Reading a nanobody's interface with a Fido domain, mutation by mutation

The target, a Fido domain-containing protein: MQLDTLVPVDQRPDADQLSAILDLCAWAHAEWIRIHPFANGNGRTARLWANSLALRYGLPPFIRLRPRPDNGYGDAGAKAMQGDWRPTAVVFQRLLDAFIEEH

The starting nanobody: EVQLVESGGGLVQAGGSLRLFCAASGFTFSNYMDAWLRQAPGKRREWVALIGPDGYTKYADSVKDRFTISRDNAKNTVSLQMNSLKPEDTAIYFCARFDVLGIALWGQGTQVTVSS

Predicted starting complex, target first:
């Protein structure tokens, strides 16, 4: 069951909802990277978690687990380690656009 | 026990202003994303405003320049200042708080009614 607060299961998010969902996913992913709770596997775990949030709010699991994404993902992760999550949001928009283009 | 409680809703004439408050209780100091959403009868719930721990804000196009989201970390409150209200702003307004795991806590909502 989807949460009823943002998007019904049978509808696409509108532009404002999509933007808010991407920001939430990017922030959660970037915070996971910054906190760095495990000795290794933090990046893959963060990607799994962000995909879970995306699915909860009506988006596909647009973040490739392996190999790690391109499109500036690594550079954004470095900024996330410093507390700056906004570059990850830019990357996630690119990843979603690429995912939609590939179907 | 953690809670979000909205207040400040009411009836106001078009062109007027209201300030909504969201009181958070039972939370420790932490990083949160906070949001206001609204739902009018017969319409889908829509996102209104978002505020992050670093002061980042984002607004839905329909409320940009009229609404201002703010957060007072000392009082653990999130506010929505609503100016230049229009009848189409009539809705139940909800605040939401997302933790770093993306788990959302929702308030019960407060009714805002804007008359012509």
């Amino acid at each position: 069951m989807q949460l009823d607060t943002l998007v019904p299961v049978d509808q696409r998010p509108d532009a404002d909802q999509l933007s808010a969902i991407l920001d939430l996913c990017a922030w959660a992913h970037a915070e996971w990277i910054r906190i760095h709770p495990f000795a290794n596997g933090n990046g893959r775990t963060a990607r799994l978690w962000a995909n879970s949030l995306a699915l909860r709010y009506g988006l596909p699991p647009f973040i490739r687990l392996r190999p790690r994404p391109d499109n500036g993902y690594g550079d954004a992760g470095a900024k996330a380690m410093q507390g700056d999550w906004r570059p990850t949001a830019v990357v996630f928009q690119r990843l979603l656009d690429a995912f939609i283009e590939e179907h | 026990e953690v809670q979000l409680v909205e207040s400040g809703g009411g009836l106001v004439q078009a062109g007027g202003s209201l300030r909504l408050f969201c009181a958070a209780s039972g939370f420790t100091f932490s990083n949160y994303m906070d949001a206001w959403l609204r739902q009018a009868p017969g319409k889908r719930r829509e996102w209104v405003a978002l505020i992050g721990p670093d002061g980042y804000t984002k607004y839905a196009d329909s409320v940009k320049d009229r609404f201002t989201i703010s957060r007072d970390n000392a009082k653990n409150t999130v506010s929505l200042q609503m100016n230049s209200l229009k009848p189409e702003d009539t809705a139940i307004y909800f605040c939401a708080r997302f933790d770093v795991l993306g788990i959302a806590l929702w308030g019960q909502g407060t009714q805002v009614t804007v008359s012509s």

The site is mostly helical. It runs from target D16 to I35, mixing acids such as D23 and E31 with greasy L24 and W27, and takes in target W49, W85, R86 and the N-terminal loop. Each chain is numbered sequentially, without an antibody scheme. Every structure and effect on binding here is a model's prediction, not a measurement. Each variant mutates the nanobody and is compared with the incumbent, the best design so far.

1. What do Y56→L in CDR2 and L101→E in CDR3 do? Result: they are predicted to destabilize the complex greatly, and the starting design stays. Binder Y56 hydrogen-bonds to target D23 and lies against W85 and R86, while binder L101 rests on target W49. The variant has no reliable pose, so losing the ring or placing an acid beside tryptophan could each be responsible.

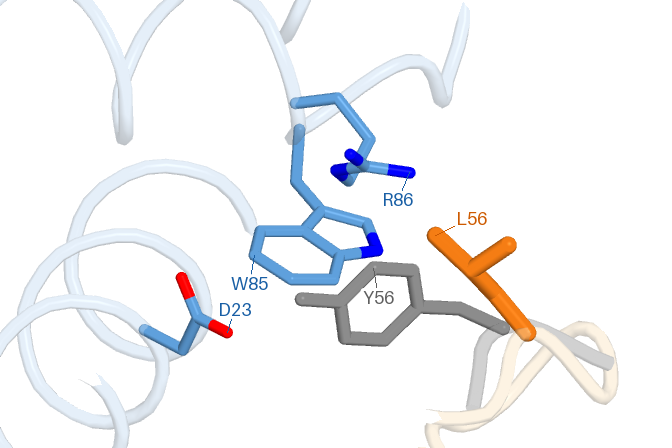
Y56→L laid onto the earlier pose near target D23, W85 and R86, with the old side chain gray, the new one orange and the target's residues blue. Dashes in these pictures mark polar contacts in a single prediction; a bond that most other predictions lack is treated as absent in the text.

2. How do K58→N in CDR2 and F98→Y in CDR3 fare? Result: the variant is superior by the score and becomes the incumbent. Binder N58 trades lysine's salt bridge to target D23 for a hydrogen bond and still bonds to S19. Binder Y98 keeps the contact with target L24 and adds a hydrogen bond to D4, plausibly anchoring the N-terminal loop, which binder A104 and W106 now also meet. Binder R44 and R45 each lose a hydrogen bond.

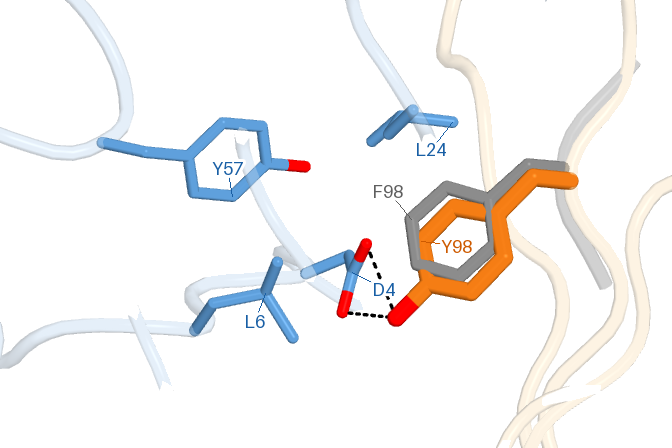
F98→Y among target D4, L6, L24 and Y57.

3. What follows from D54→W and Y56→K, both in CDR2? Result: the pair is expected to hurt badly and is dropped. Binder D54 hydrogen-bonds to target W85 and forms a salt bridge with R86. The variant cannot be placed with confidence, but removing that acid while bringing lysine near the arginine is a plausible cause.

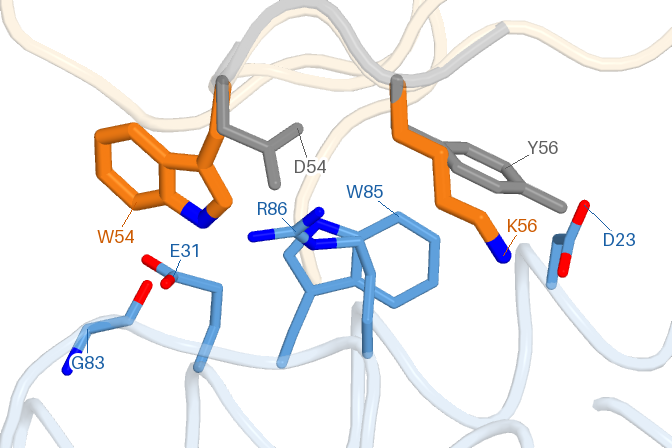
D54→W and Y56→K laid onto the earlier pose near target D23, W85 and R86.

4. What happens with V100→Y and I103→F in CDR3? Result: they are predicted to stabilize the complex, and both are kept. Valine at 100 touches target W27 and E31; tyrosine extends to W32 and I35 as well. Binder 103, previously without a steady partner, now meets target L3. Both rings probably cover greasy surface that the smaller side chains miss.

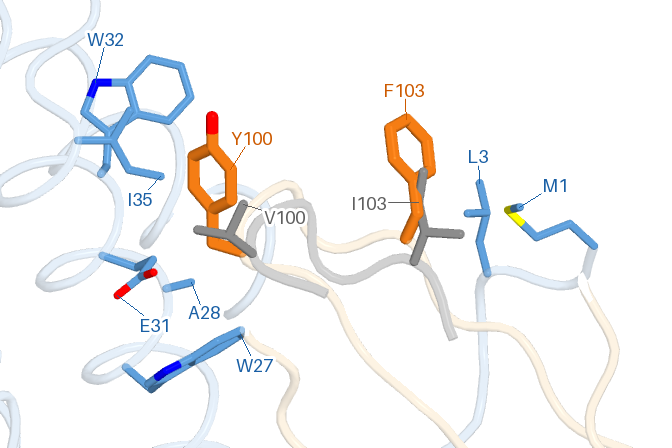
V100→Y and I103→F with target L3, W27, E31, W32 and I35.

5. How does the design take L50→Y and Y56→D in CDR2, with A104→L in CDR3? Result: it is far inferior by the score, and the incumbent stands. Binder L50 sits against target A20, A104 grazes the N-terminus, and Y56 bonds to target D23. No trustworthy pose emerges, so crowding at 50 or 104 and repulsion between aspartates remain guesses.

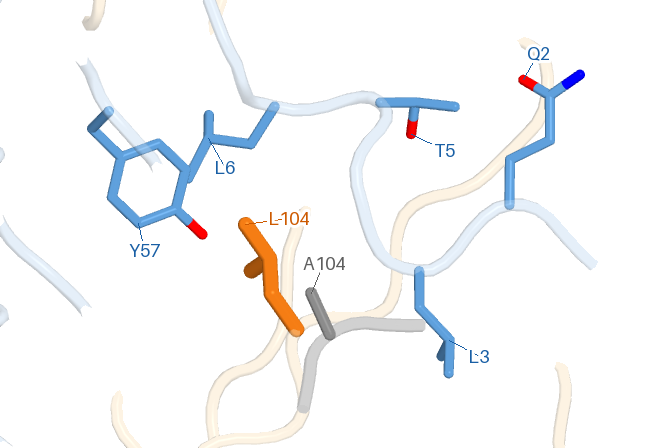
A104→L near target Q2, L3, L6 and Y57.

6. What comes of Y32→F in CDR1, G52→F in CDR2 and D99→T in CDR3? Result: together they are expected to help, making a new incumbent. Glycine at 52 has no steady contact, whereas phenylalanine lies against target D23, W27 and W85. Binder Y56 gives up target D23, and binder M33 leaves target W85. Binder 32 and 99 only brush target W27 before and after, so the ring at 52 is the likeliest contributor, though it is not tested alone.

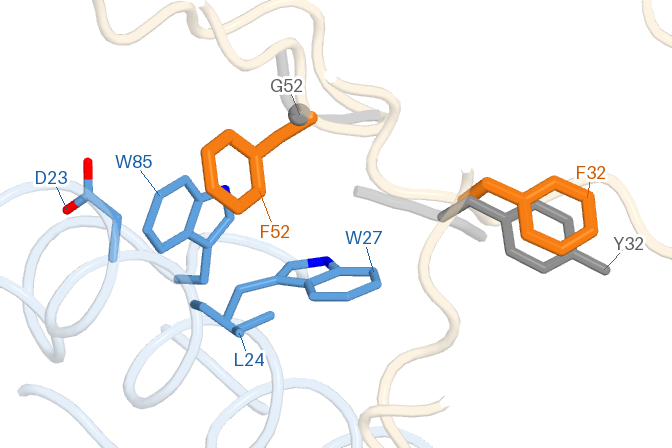
G52→F and Y32→F with target D23, L24, W27 and W85.

7. What about N31→S and M33→A in CDR1? Result: the score is about level, and neither is adopted. Serine keeps the hydrogen bond to target E31, and alanine still touches target W27. Binder L50 and F52 gain contact with target L24, perhaps using room that methionine vacates, while binder Y100 loses a backbone hydrogen bond to target W49.

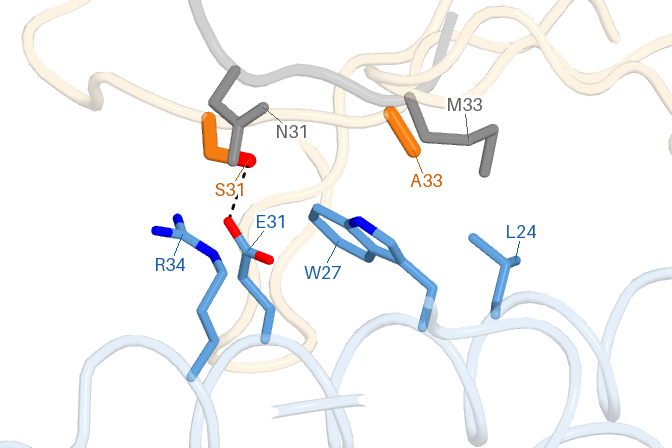
N31→S and M33→A near target L24, W27, E31 and R34.

8. Where do F52→V and Y98→W lead? Result: they are predicted to destabilize the complex and are set aside. Valine holds target W27 and W85 but loses D23, which binder Y56 regains. Tryptophan at 98 leans on target L24 and lacks tyrosine's hydrogen bond to D4. Either loss may explain the decline.

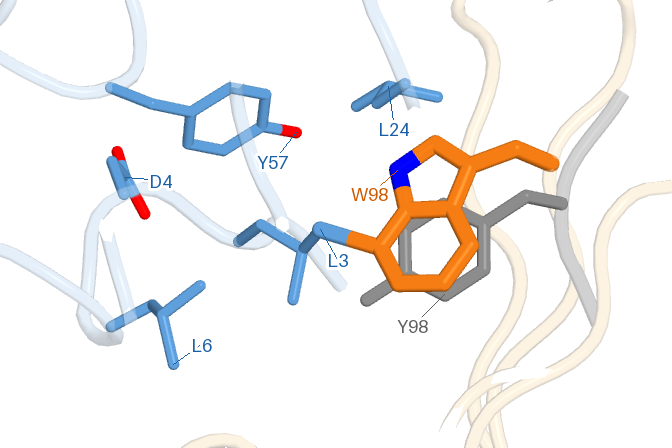
Y98→W among target L3, D4, L6, L24 and Y57.

9. What is the effect of M33→A with A104→V? Result: no clear change is predicted, so the incumbent remains. Alanine at 33 again touches target W27, and binder L50, F52 and Y98 close in on target L24. Valine at 104 turns a glancing contact into a firmer one with target D4, but a greasy group probably gains little against an acid.

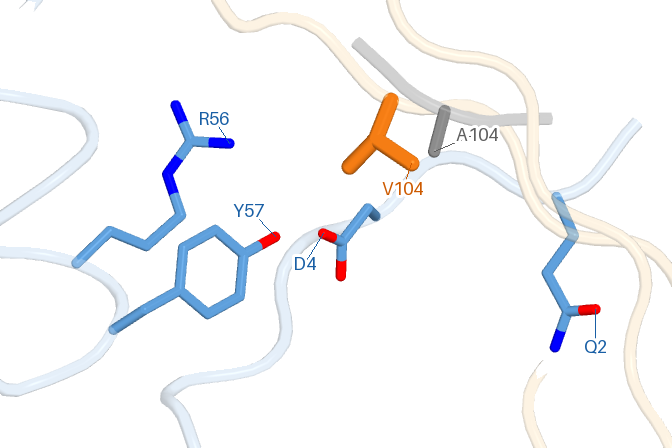
A104→V beside target Q2, D4, R56 and Y57.

10. And M33→A with L101→G? Result: the pair is expected neither to help nor to hurt, and is not kept. Binder L101, which in the incumbent rests on target W32, becomes a glycine that merely skims W49. Binder Y100 loses its ring contact with target W27 and its bond to W49, while contacts with target L24 grow again. Leucine at 101 seems dispensable, at least alongside A33.

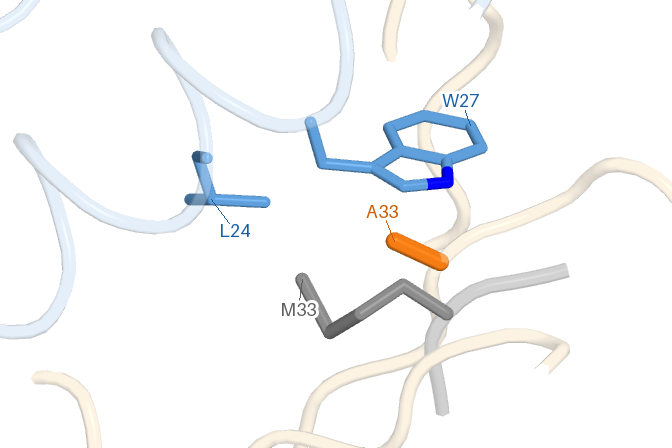
M33→A next to target L24 and W27.

11. How do D54→N and F103→H compare with the incumbent? Result: they roughly tie by the score and are left behind. Binder 54 shifts its hydrogen bond from target W85 to the backbone of G83, and binder Y56 gains one to target D84. Histidine at 103 meets target M1 instead of L3. Alternative partners apparently suffice, so a charge at 54 looks optional.

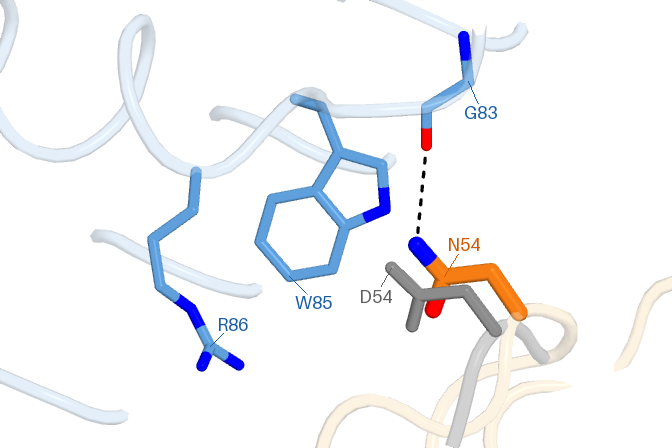
D54→N with target G83, W85 and R86.

12. What do T99→R and L101→I bring to CDR3? Result: predicted stability is essentially unchanged, as is the incumbent. Arginine, like threonine, hardly reaches target W27, which may be why its charge is tolerated. Isoleucine lets go of target W32 and only grazes W49, another sign that this contact matters little.

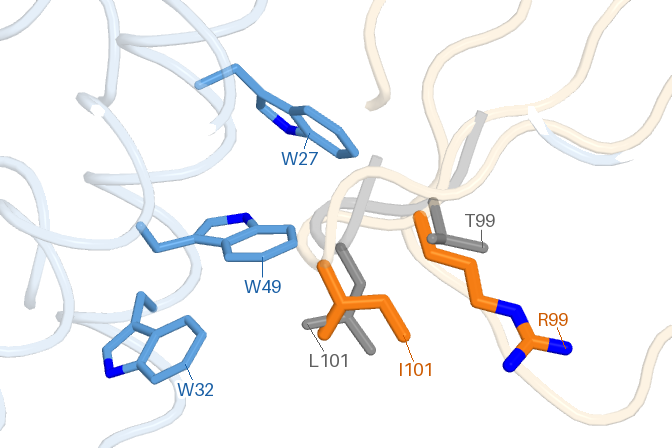
L101→I and T99→R near target W27, W32 and W49.

13. What happens under F52→W and L101→R? Result: a large destabilization is predicted, and both are discarded. Tryptophan keeps the partners of binder F52 and adds target L24; arginine moves from target W32 to W49. Binder N58 loses its bond to target S19, and binder W47 leaves target L6. These contacts hardly explain so large a drop, though an oversized ring or a charge among aromatics might.

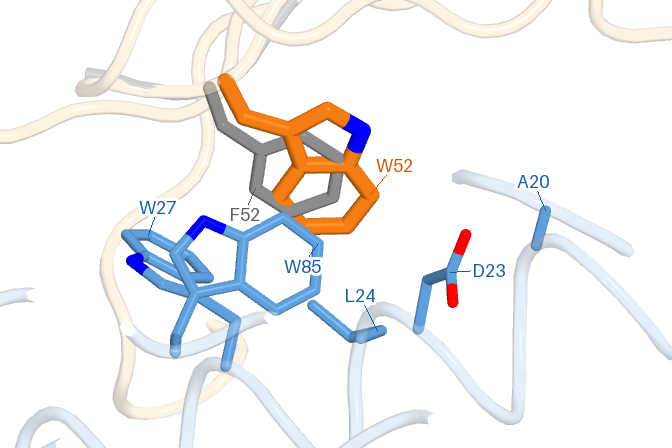
F52→W among target A20, D23, L24, W27 and W85.

14. How does CDR2 respond to F52→D and D54→L? Result: the variant is far inferior by the score and goes no further. Aspartate at 52 hydrogen-bonds to target W85 but abandons W27 and D23, an acid that may repel it. Leucine at 54 loses the bond to target W85 and scarcely meets G83. Polar and greasy groups have probably each landed in the other's niche.

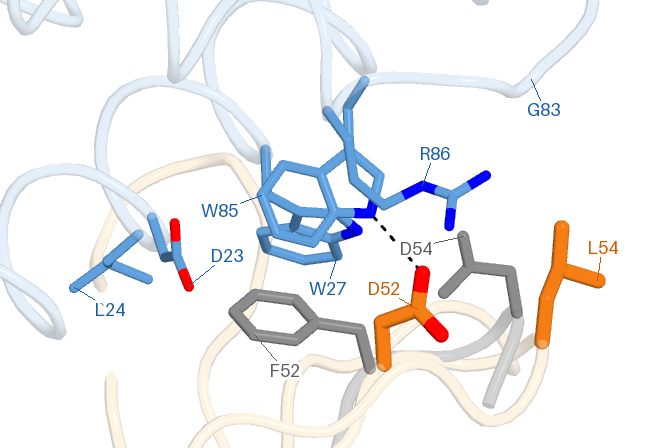
F52→D and D54→L with target D23, W27, G83 and W85.

15. What results from N31→F and Y100→F? Result: the expected effect is neutral, and the incumbent holds. Phenylalanine at 100 keeps target W27, E31, W32 and I35, plus the backbone bond to W49, suggesting that the hydroxyl is unnecessary. Binder 31 loses its hydrogen bond to target E31 and just brushes W27, with no evident penalty.

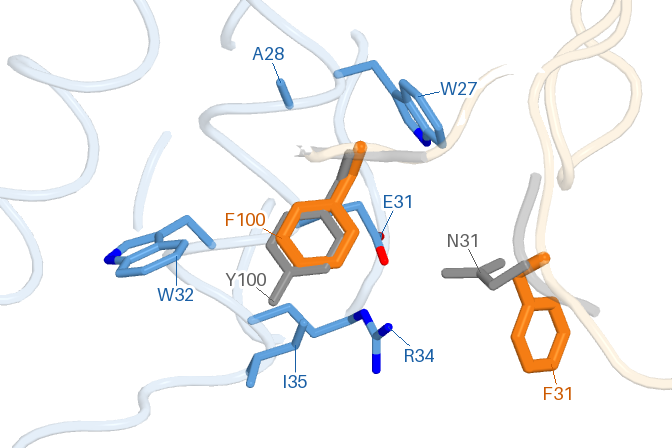
Y100→F and N31→F near target W27, E31, W32 and I35.

16. What about Y98→L together with Y100→L? Result: they are expected to hurt greatly and are not carried forward. Leucine at 98 touches target L6 and L24 but not D4. Leucine at 100 meets target A28 and E31 and keeps the backbone bond to W49, yet loses W27, W32 and I35. Greasiness without a ring's reach seems insufficient at one or both positions.

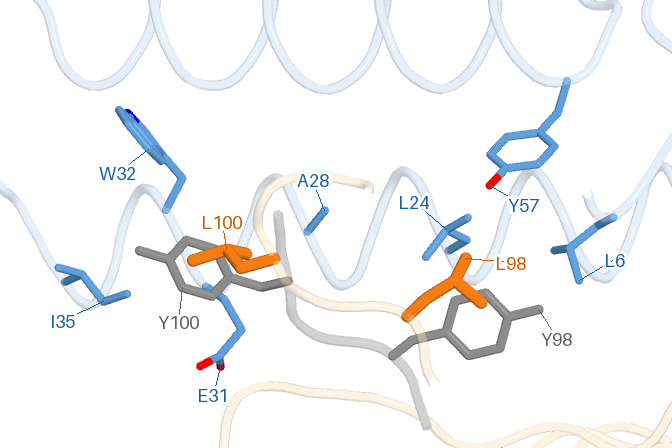
Y100→L and Y98→L with target L6, L24, A28, E31, W32 and I35.

17. What do Y98→V and G102→P do to CDR3? Result: the complex is predicted to be much less stable, so the incumbent stays. Valine loses target D4 and only skims L24 and W27. Proline gains target W49 where glycine grazes L53, but may distort the loop: binder Y100 parts from target W27, and binder L101 from target W32.

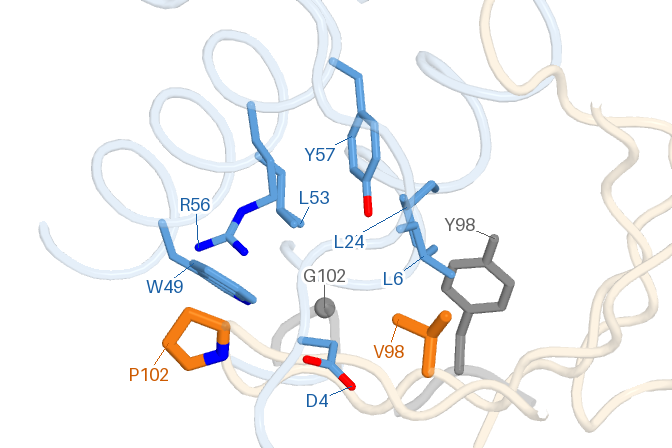
Y98→V and G102→P near target D4, L24, W49 and L53.

The best design is variant 6, which is far superior to the start by the score and has a confidently predicted interface. It carries Y32→F, G52→F, K58→N, F98→Y, D99→T, V100→Y and I103→F.

Its sequence: EVQLVESGGGLVQAGGSLRLFCAASGFTFSNFMDAWLRQAPGKRREWVALIFPDGYTNYADSVKDRFTISRDNAKNTVSLQMNSLKPEDTAIYFCARYTYLGFALWGQGTQVTVSS

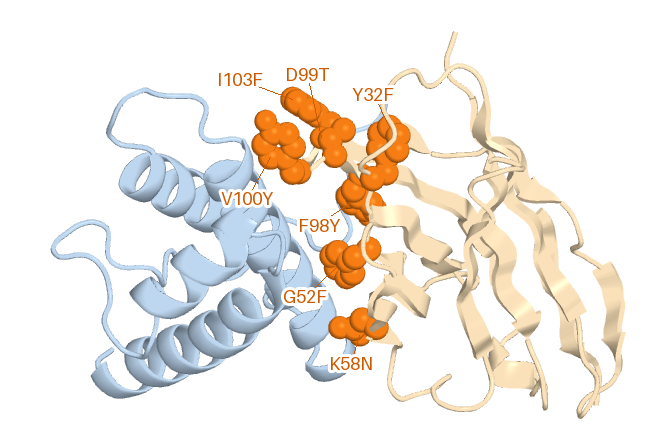
The whole final complex, with the target pale blue, the binder pale orange and side chains that differ from the start as orange spheres.

For this target, the predictions favor well-fitted aromatic rings, although mutations always come in groups and individual roles are inferred. They favor phenylalanine at binder 52 against target W27 and W85, tyrosine at binder 98 bonding to target D4, and tyrosine or phenylalanine at binder 100 spanning target W27 to I35. Binder Y56 lies against target W85 and R86, and framework W47 covers a broad patch around target A20 and L24. Small hydrogen-bonding side chains suit binder 54 and 58, while binder 31, 33, 99 and 103 tolerate the substitutions tried.

The predictions disfavor variants that replace binder F52, Y56 or Y98, shrink 100 to leucine, make 54 bulky and greasy, put a charge at 101 or introduce proline at 102.